# Substitutions in a nanobody against a PemK-like toxin

The target was the PemK-like, MazF-like toxin of a type II toxin-antitoxin system from Pseudovibrio sp. Tun.PSC04-5.I4.

Target sequence: MRQGDLFQYRYLWAYQAKRGEEAGRKSRPCCLVIKVRDQLALFPCTTQEPEGRGRIYLEIPDLERKRANLDTRSFIVLDEFNIVRDGQLYDFESLRPQGQFSEQFLRKIARVLKDARAEKRQIQNTHRT

Starting nanobody, numbered sequentially along the chain: QVQLVESGGGLVQAGGSLRLSCAASGRTDSIAAAGWFRQAPGKEREIVGAIYSILGITYYADSVRGRVTISRDYAQNTVYLQMNSLKPEDTAVYYCAATDFFFLQGVTLPEGYDYWGQGTQVTVSS

Structure prediction before any mutation:
């Protein structure tokens, strides 16, 4: 698994986790943005532009969308993510990535995350077990 | 540029606790990751723990897992290393390190860090 890889993953949204849900309802494309040894930070993609003031996201450029095998106009949500350990990969449909974002797009994602931290905006993490 | 200054080292009895501080100044908003390393005489510098500050993801070396906690205070631009249940083998010079490179794959490797403090001595007596 490499940084920038996309996987079909049963992502658990922060609002679902707050309600006590322990598993995501459906698989969706998720990007592995950061890998720290056995810890994987997965950020979800969606075809619906996130609504609400203060949401952090990027529209995925067409070339990146093609690299990622996303058929439809898509967004990556950056104000929340799931942390998964490599011993707990049962929420992946496949451990083979469906596609990969370029290093250039990953640097843009990193910039958005750095700016959000500097502005003290909240980025929610959900530890998967 | 970023400057790092460690403090909080000293002499402590085995079983004791110590909190090391790493004060950062300069362009601290660019720091993506910070780490604590240590070096005993005649040994190579080794990782103790690291934090990906942007996302709050932490890593700890197996030799200290469960005994140390790394954290960051963004208001004071300071990274802490809380060490508990200290052992004589923890005796070393402790270094704070940081990098503005977000995608550091070698979080345990000194070569992955751009900025270093001068070190603070920790001595654990039996």
């Amino acid at each position: 698994m490499r940084q920038g890889d996309l996987f079909q993953y049963r992502y658990l949204w922060a609002y679902q986790a707050k309600r006590g849900e322990e598993a995501g309802r459906k698989s969706r494309p998720c990007c592995l943005v950061i890998k720290v040894r056995d810890q994987l930070a997965l950020f979800p993609c969606t075809t619906q532009e996130p609504e609400g003031r203060g949401r952090i996201y990027l529209e995925i450029p067409d070339l990146e969308r093609k690299r990622a095998n996303l058929d439809t106009r898509s967004f990556i949500v950056l104000d929340e993510f799931n942390i998964v350990r490599d011993g707990q990969l049962y929420d992946f449909e496949s451990l083979r990535p469906q596609g990969q974002f370029s290093e250039q797009f990953l640097r843009k994602i990193a910039r958005v995350l750095k700016d959000a931290r500097a502005e003290k905006r909240q980025i929610q993490n959900t530890h998967r077990t | 540029q970023v400057q790092l200054v460690e403090s909080g080292g000293g002499l402590v009895q085995a079983g004791g606790s110590l909190r090391l501080s790493c004060a950062a100044s300069g362009r601290t908003d660019s720091i993506a990751a910070a780490g604590w390393f240590r070096q005993a005489p005649g040994k190579e510098r080794e990782i103790v723990g690291a934090i990906y500050s942007i996302l709050g993801i932490t890593y700890y070396a197996d030799s200290v897992r469960g005994r140390v906690t790394i954290s960051r205070d963004y208001a004071q631009n300071t990274v802490y290393l809380q060490m508990n249940s200290l052992k004589p083998e923890d005796t070393a010079v402790y270094y704070c390190a940081a990098t503005d490179f977000f995608f550091l794959q070698g979080v345990t490797l000194p070569e992955g860090y751009d900025y270093w403090g001068q070190g603070t001595q920790v001595t654990v007596s039996s």

Every structure and binding outcome described here was computed, and none was measured experimentally.

1. A32Q/Y59T replaced the binder's Ala32 in CDR1, which grazed target Lys114, and Tyr59 in CDR2, which lay against target Arg37. The mutant came out far behind the starting baseline in the prediction. It could not be placed reliably on the target, leaving no contacts to explain the loss.

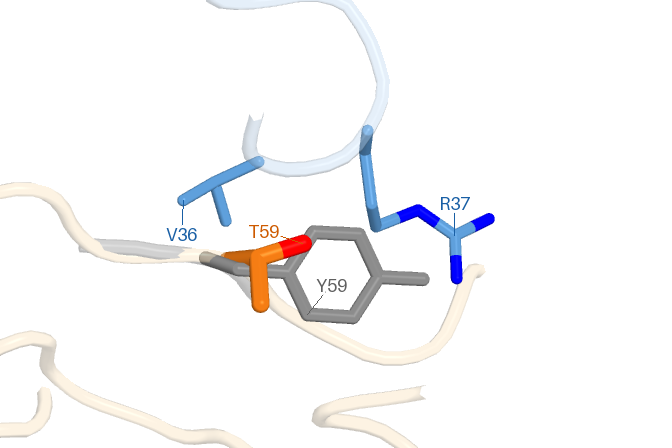
Y59T beside target Val36 and Arg37, with the old side chain gray, the new one orange and target residues blue. Throughout, dashed lines are the polar contacts of just the one model drawn; the discussion ignores those that don't recur across predictions.

2. S30D/F101D/T108D changed Ser30 in CDR1 and Thr108 in CDR3, which brushed target Lys114 and Arg37 respectively, and CDR3's Phe101, which had no steady partner. The modelled interaction got stronger, and this became the baseline. Asp108 formed a salt bridge with target Arg37, Asp30 grazed target Arg111 and Lys114, and Asp101 remained unpaired. Negative charge plausibly suited this basic surface, though no single substitution could be credited.

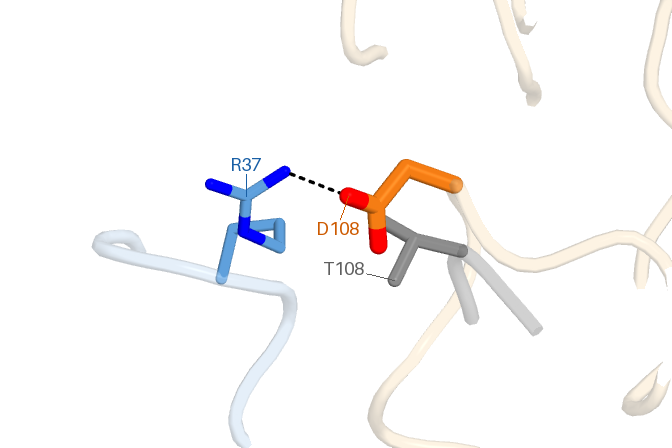
T108D beside target Arg37.

3. I57Y/Q105Y replaced Ile57 in CDR2, which rested on target Val36 and Gln39, and Gln105 in CDR3, which touched target Gln3. Binding was predicted to be much weaker. No reliable binding orientation emerged, so crowding by Tyr57 against the target's strands was only a guess.

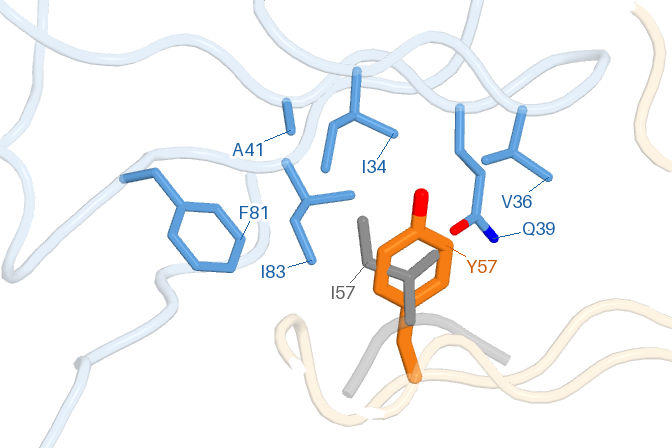
I57Y among target Val36, Gln39, Phe81 and Ile83.

4. L55V/I57V shortened two CDR2 side chains: Leu55, against target Phe43 and Phe81, and Ile57, against target Val36 and Gln39. The mutant underperformed badly in silico. Val57 kept its partners, while Val55 exchanged target Phe81 for Ile34 and gained a backbone hydrogen bond to target Arg117. The binder's CDR3 also lost packing against the target helix. The valines probably filled the hydrophobic patch less well.

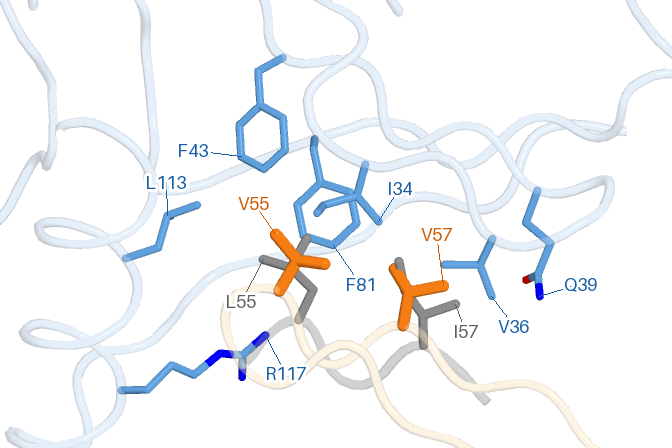
L55V/I57V with target Ile34, Val36, Phe43 and Phe81.

5. G56D/Q105Y altered Gly56 in CDR2, just within reach of target Arg117, and Gln105, on target Gln3. The prediction was essentially unchanged, and the baseline stayed. Asp56 made a salt bridge with Arg117, but Tyr105 found no steady partner and CDR3 lost packing on target Ala110 and Lys114. Gains and losses may have cancelled.

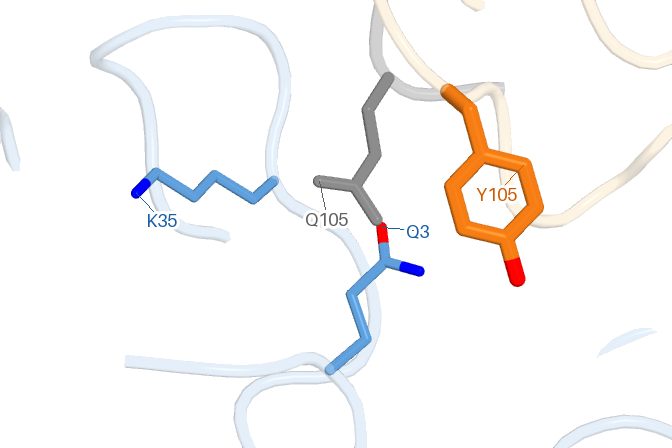
Q105Y near target Gln3 and Lys35.

6. A33V/F102L changed Ala33 in CDR1, which had no steady contact, and Phe102 in CDR3, which lay against target Val33, Ala110, Leu113 and Lys114. The mutant was predicted to bind more tightly, and both substitutions were carried forward. Leu102 sat on target Ile34 and Ala110, binder Phe103 now reached target Val33, and the binder's own Val33 stayed out of contact. Leucine may have fitted better between strand and helix, although an indirect effect of A33V remained possible.

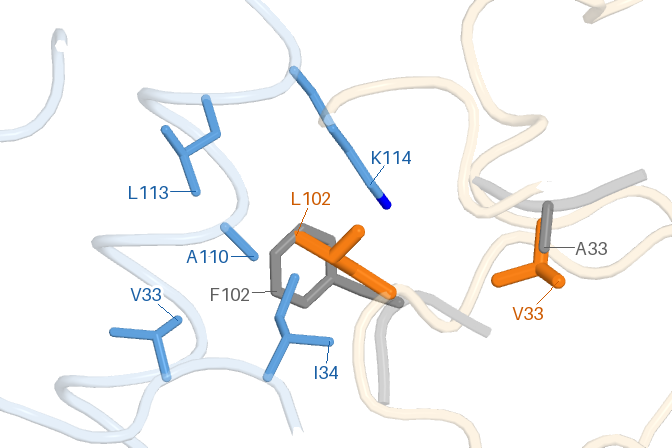
A33V/F102L with target Ile34, Ala110, Leu113 and Lys114.

7. F103L replaced the neighbouring CDR3 ring, which touched target Gln3, Val33, Ile34, Leu106 and Ala110. This single substitution came out ahead in the prediction and became the baseline. Leu103 kept a backbone hydrogen bond to target Gln3 and settled on the helix at Leu106, Arg107 and Ala110. Binder Asp101 gained a salt bridge with target Arg107 and binder Leu102 reached target Leu113, although CDR2 lost some contacts. The smaller side chain apparently let CDR3 seat better along the helix.

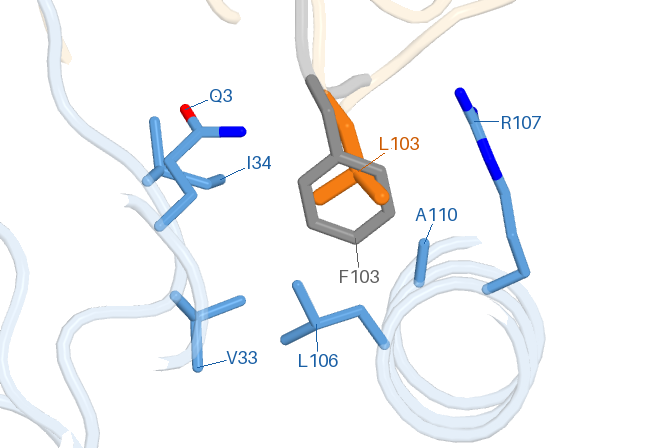
F103L with target Gln3, Leu106, Arg107 and Ala110.

8. D108T restored threonine in place of the aspartate paired with target Arg37. The mutant ran level in silico and was not kept. Thr108 only grazed Arg37, which now lay against binder Val107. The salt bridge therefore seemed dispensable, perhaps because exposed ion pairs compete with water.

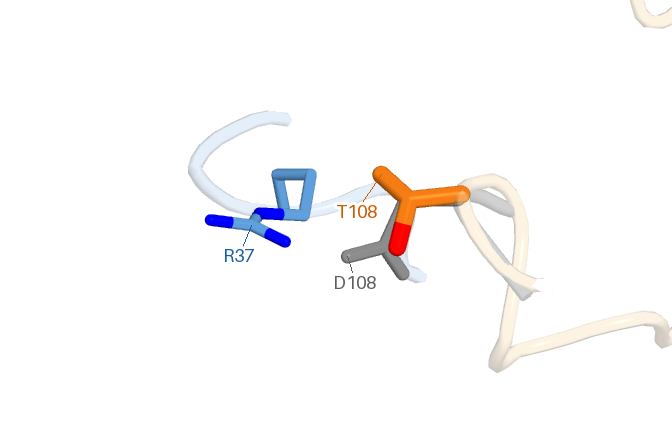
D108T beside target Arg37.

9. I54F/L103Y/Q105R changed Ile54 in CDR2, on target Leu113, Arg117 and Ile123, along with Leu103 on the target helix and Gln105 on target Gln3. Predicted binding hardly moved, and the baseline stood. Phe54 traded target Ile123 for Lys114, Tyr103 hydrogen-bonded to the backbone of target Val33, and Arg105 had no steady partner. Binder Leu102 lost target Leu113 and Lys114, possibly offsetting the new contacts.

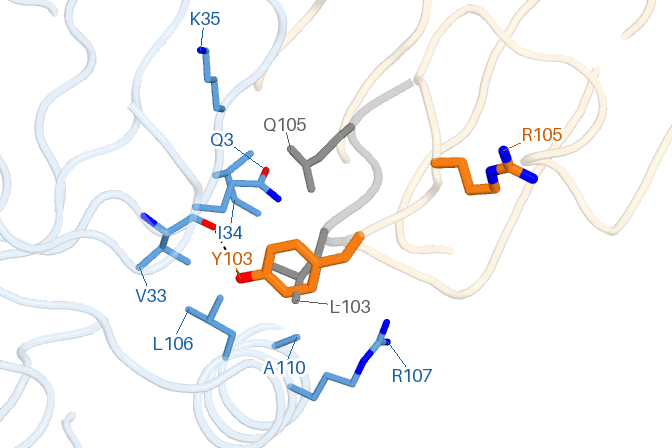
L103Y/Q105R with target Gln3, Val33, Ile34 and Leu106.

10. Y52F removed the hydroxyl from a CDR2 ring resting on target Ile34 and Val36. The modelled interaction held steady, and tyrosine was retained. Phe52 had the same partners, suggesting that the ring did the work.

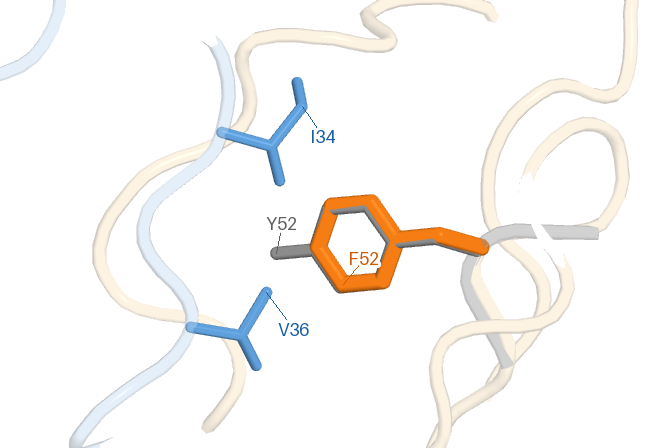
Y52F against target Ile34 and Val36.

11. Y52H/T58S/D108T changed that same ring, along with CDR2's Thr58, whose backbone bonded to target Gln39, and Asp108, paired with target Arg37. The combination was expected to hurt binding. Ser58 kept the backbone bond and Thr108 touched Arg37, but His52 lost target Val36. Since D108T alone had been neutral, the smaller, more polar ring was the likeliest cause.

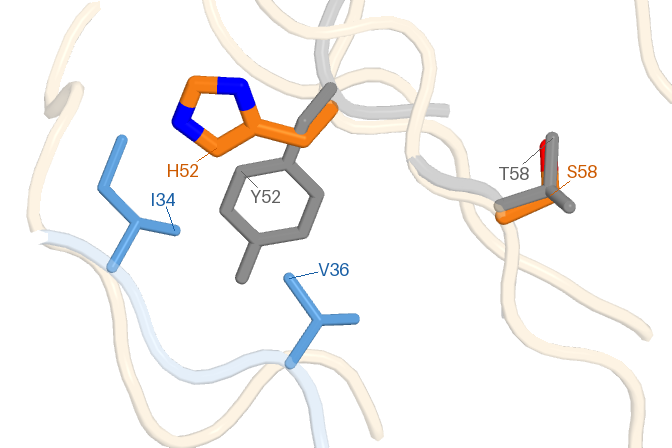
Y52H/T58S with target Ile34 and Val36.

12. Y52N/Q105D/V107I replaced Tyr52, on target Ile34 and Val36, Gln105, on target Gln3, and CDR3's Val107, also on Val36. This mutant underperformed in silico. Ile107 reached target Val36 and Arg37, whereas Asn52 and Asp105 merely brushed target Ile34 and Lys35 respectively. Losing the ring's hydrophobic cover plausibly mattered, but the other substitutions could have contributed.

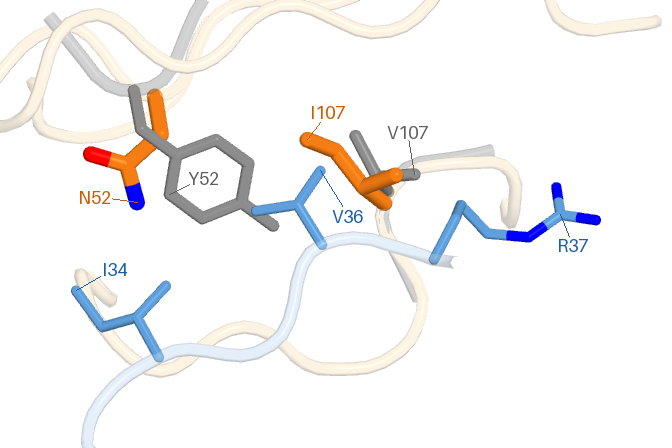
Y52N/V107I with target Ile34, Val36 and Arg37.

13. D100E/Q105T altered Asp100 in CDR3, whose backbone bonded to target Lys114, and Gln105, against target Gln3. The prediction showed no real difference, so neither was kept. Glu100 preserved the bond, as one would expect for a main-chain interaction. Thr105 only skimmed Gln3, suggesting that this packing contributed little.

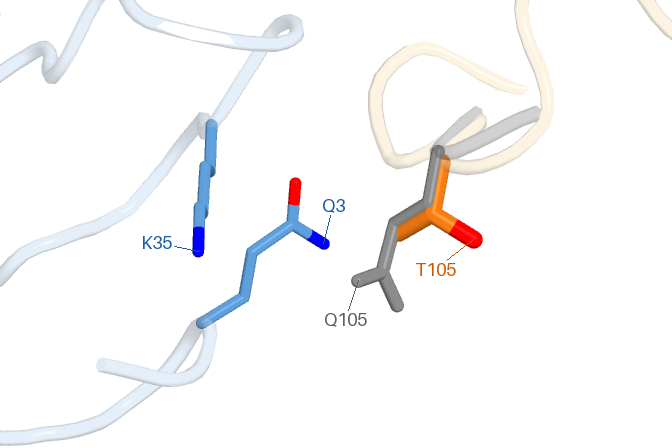
Q105T near target Gln3 and Lys35.

14. I57V/V107L shortened Ile57, which by now lay on target Val36, Phe81 and Ile83, and enlarged Val107, on Val36. The modelled interaction got much weaker. Val57 no longer reached Phe81 or Ile83, and Leu107 scarcely met Val36. Both positions seemed sensitive to shape, though their effects could not be separated.

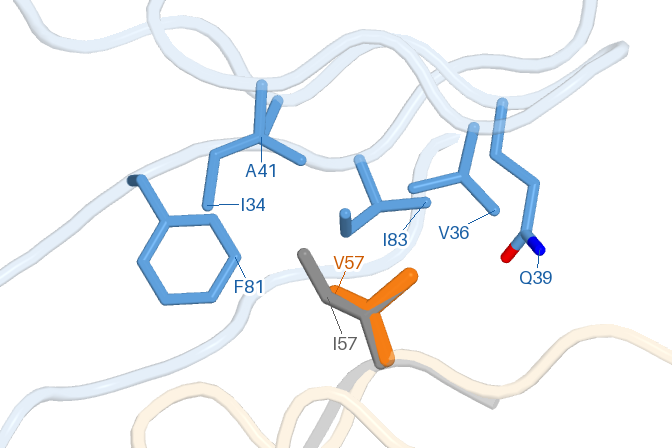
I57V among target Val36, Phe81 and Ile83.

15. V107W put a large ring in place of the valine resting on target Val36. The mutant fell far behind in the prediction. Trp107 still touched Val36, but binder Ile57 lost it. Target Arg37 exchanged binder Asp108 for Asp62 and came close to the like-charged binder Arg65. The extra bulk probably disturbed the neighbouring packing.

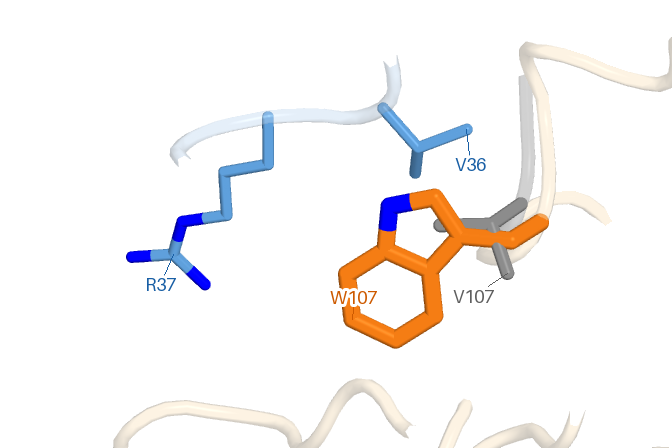
V107W beside target Val36 and Arg37.

16. D100P/D108P replaced Asp100, backbone-bonded to target Lys114, and Asp108, paired with target Arg37. Computed binding was about the same, and the baseline remained. Pro100 kept the bond, presumably through its carbonyl, while Pro108 had no steady contact and binder Asp30 gained a salt bridge with Lys114. Neither replaced side chain appeared essential.

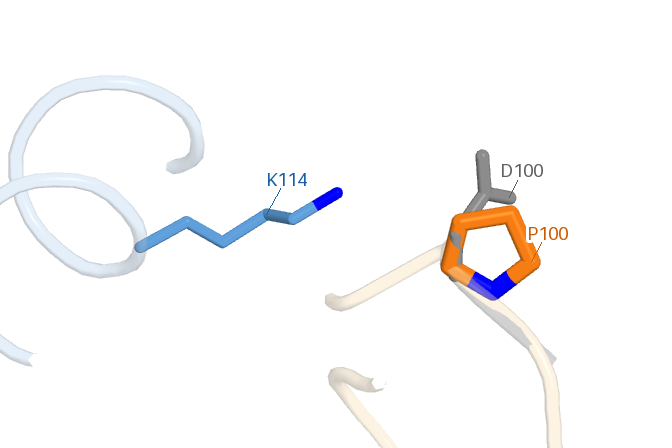
D100P beside target Lys114.

17. I57M/Q105Y/D108Y changed Ile57, on target Val36, Phe81 and Ile83, Gln105, on target Gln3, and Asp108, paired with target Arg37. The mutant was predicted to bind more weakly. Neither tyrosine found a steady partner, and Met57 lay on target Ile34, Val36, Gln39 and Ala41, while binder Leu55 lost target Phe43 and Ile123. Positions 105 and 108 had tolerated other changes, making methionine the main suspect.

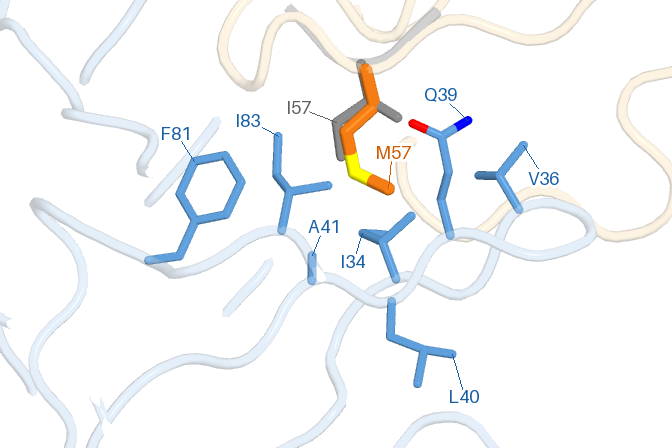
I57M among target Ile34, Val36, Ala41, Phe81 and Ile83.

The best design was mutant 7, carrying S30D/A33V/F101D/F102L/F103L/T108D. It came out far ahead of the starting nanobody in the prediction, with a confidently modelled interface.

Final sequence: QVQLVESGGGLVQAGGSLRLSCAASGRTDDIAVAGWFRQAPGKEREIVGAIYSILGITYYADSVRGRVTISRDYAQNTVYLQMNSLKPEDTAVYYCAATDDLLLQGVDLPEGYDYWGQGTQVTVSS

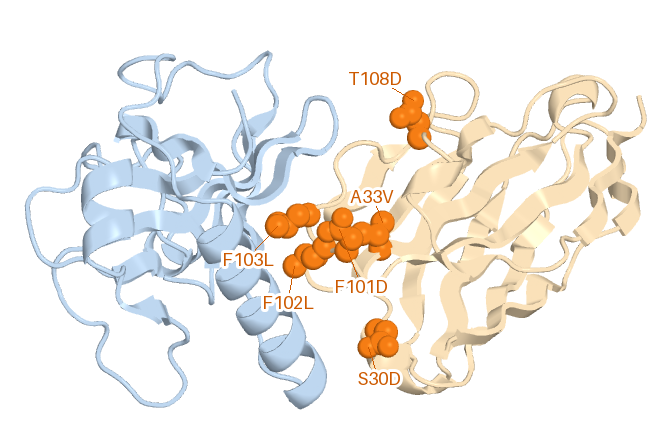
The final complex, with the target pale blue, the binder pale orange and side chains that differ from the start as orange spheres.

The predictions favored closely fitted hydrophobic side chains over the target's strands, around Ile34, Val36, Phe43, Phe81 and Ile83. On the binder, that meant tyrosine or phenylalanine at 52, with Leu55, Ile57 and Val107. Against the target helix they favored binder Leu102 and Leu103 alongside Ile54, with F103L the only gain isolated to one substitution. Acidic residues at binder positions 30, 101 and 108 appeared to suit the basic rim, although Asp108 was replaceable. Binder positions 58 and 100 bonded through their backbones, and 105 accepted varied side chains.

The predictions argued against tryptophan at 107 and, less directly, against small polar residues at 52, a shorter side chain at 55, or the A32Q/Y59T pair. Every mutant that altered Ile57 or Val107 fell behind in silico, so near target Val36 the shape of a side chain seemed to matter as much as its hydrophobicity.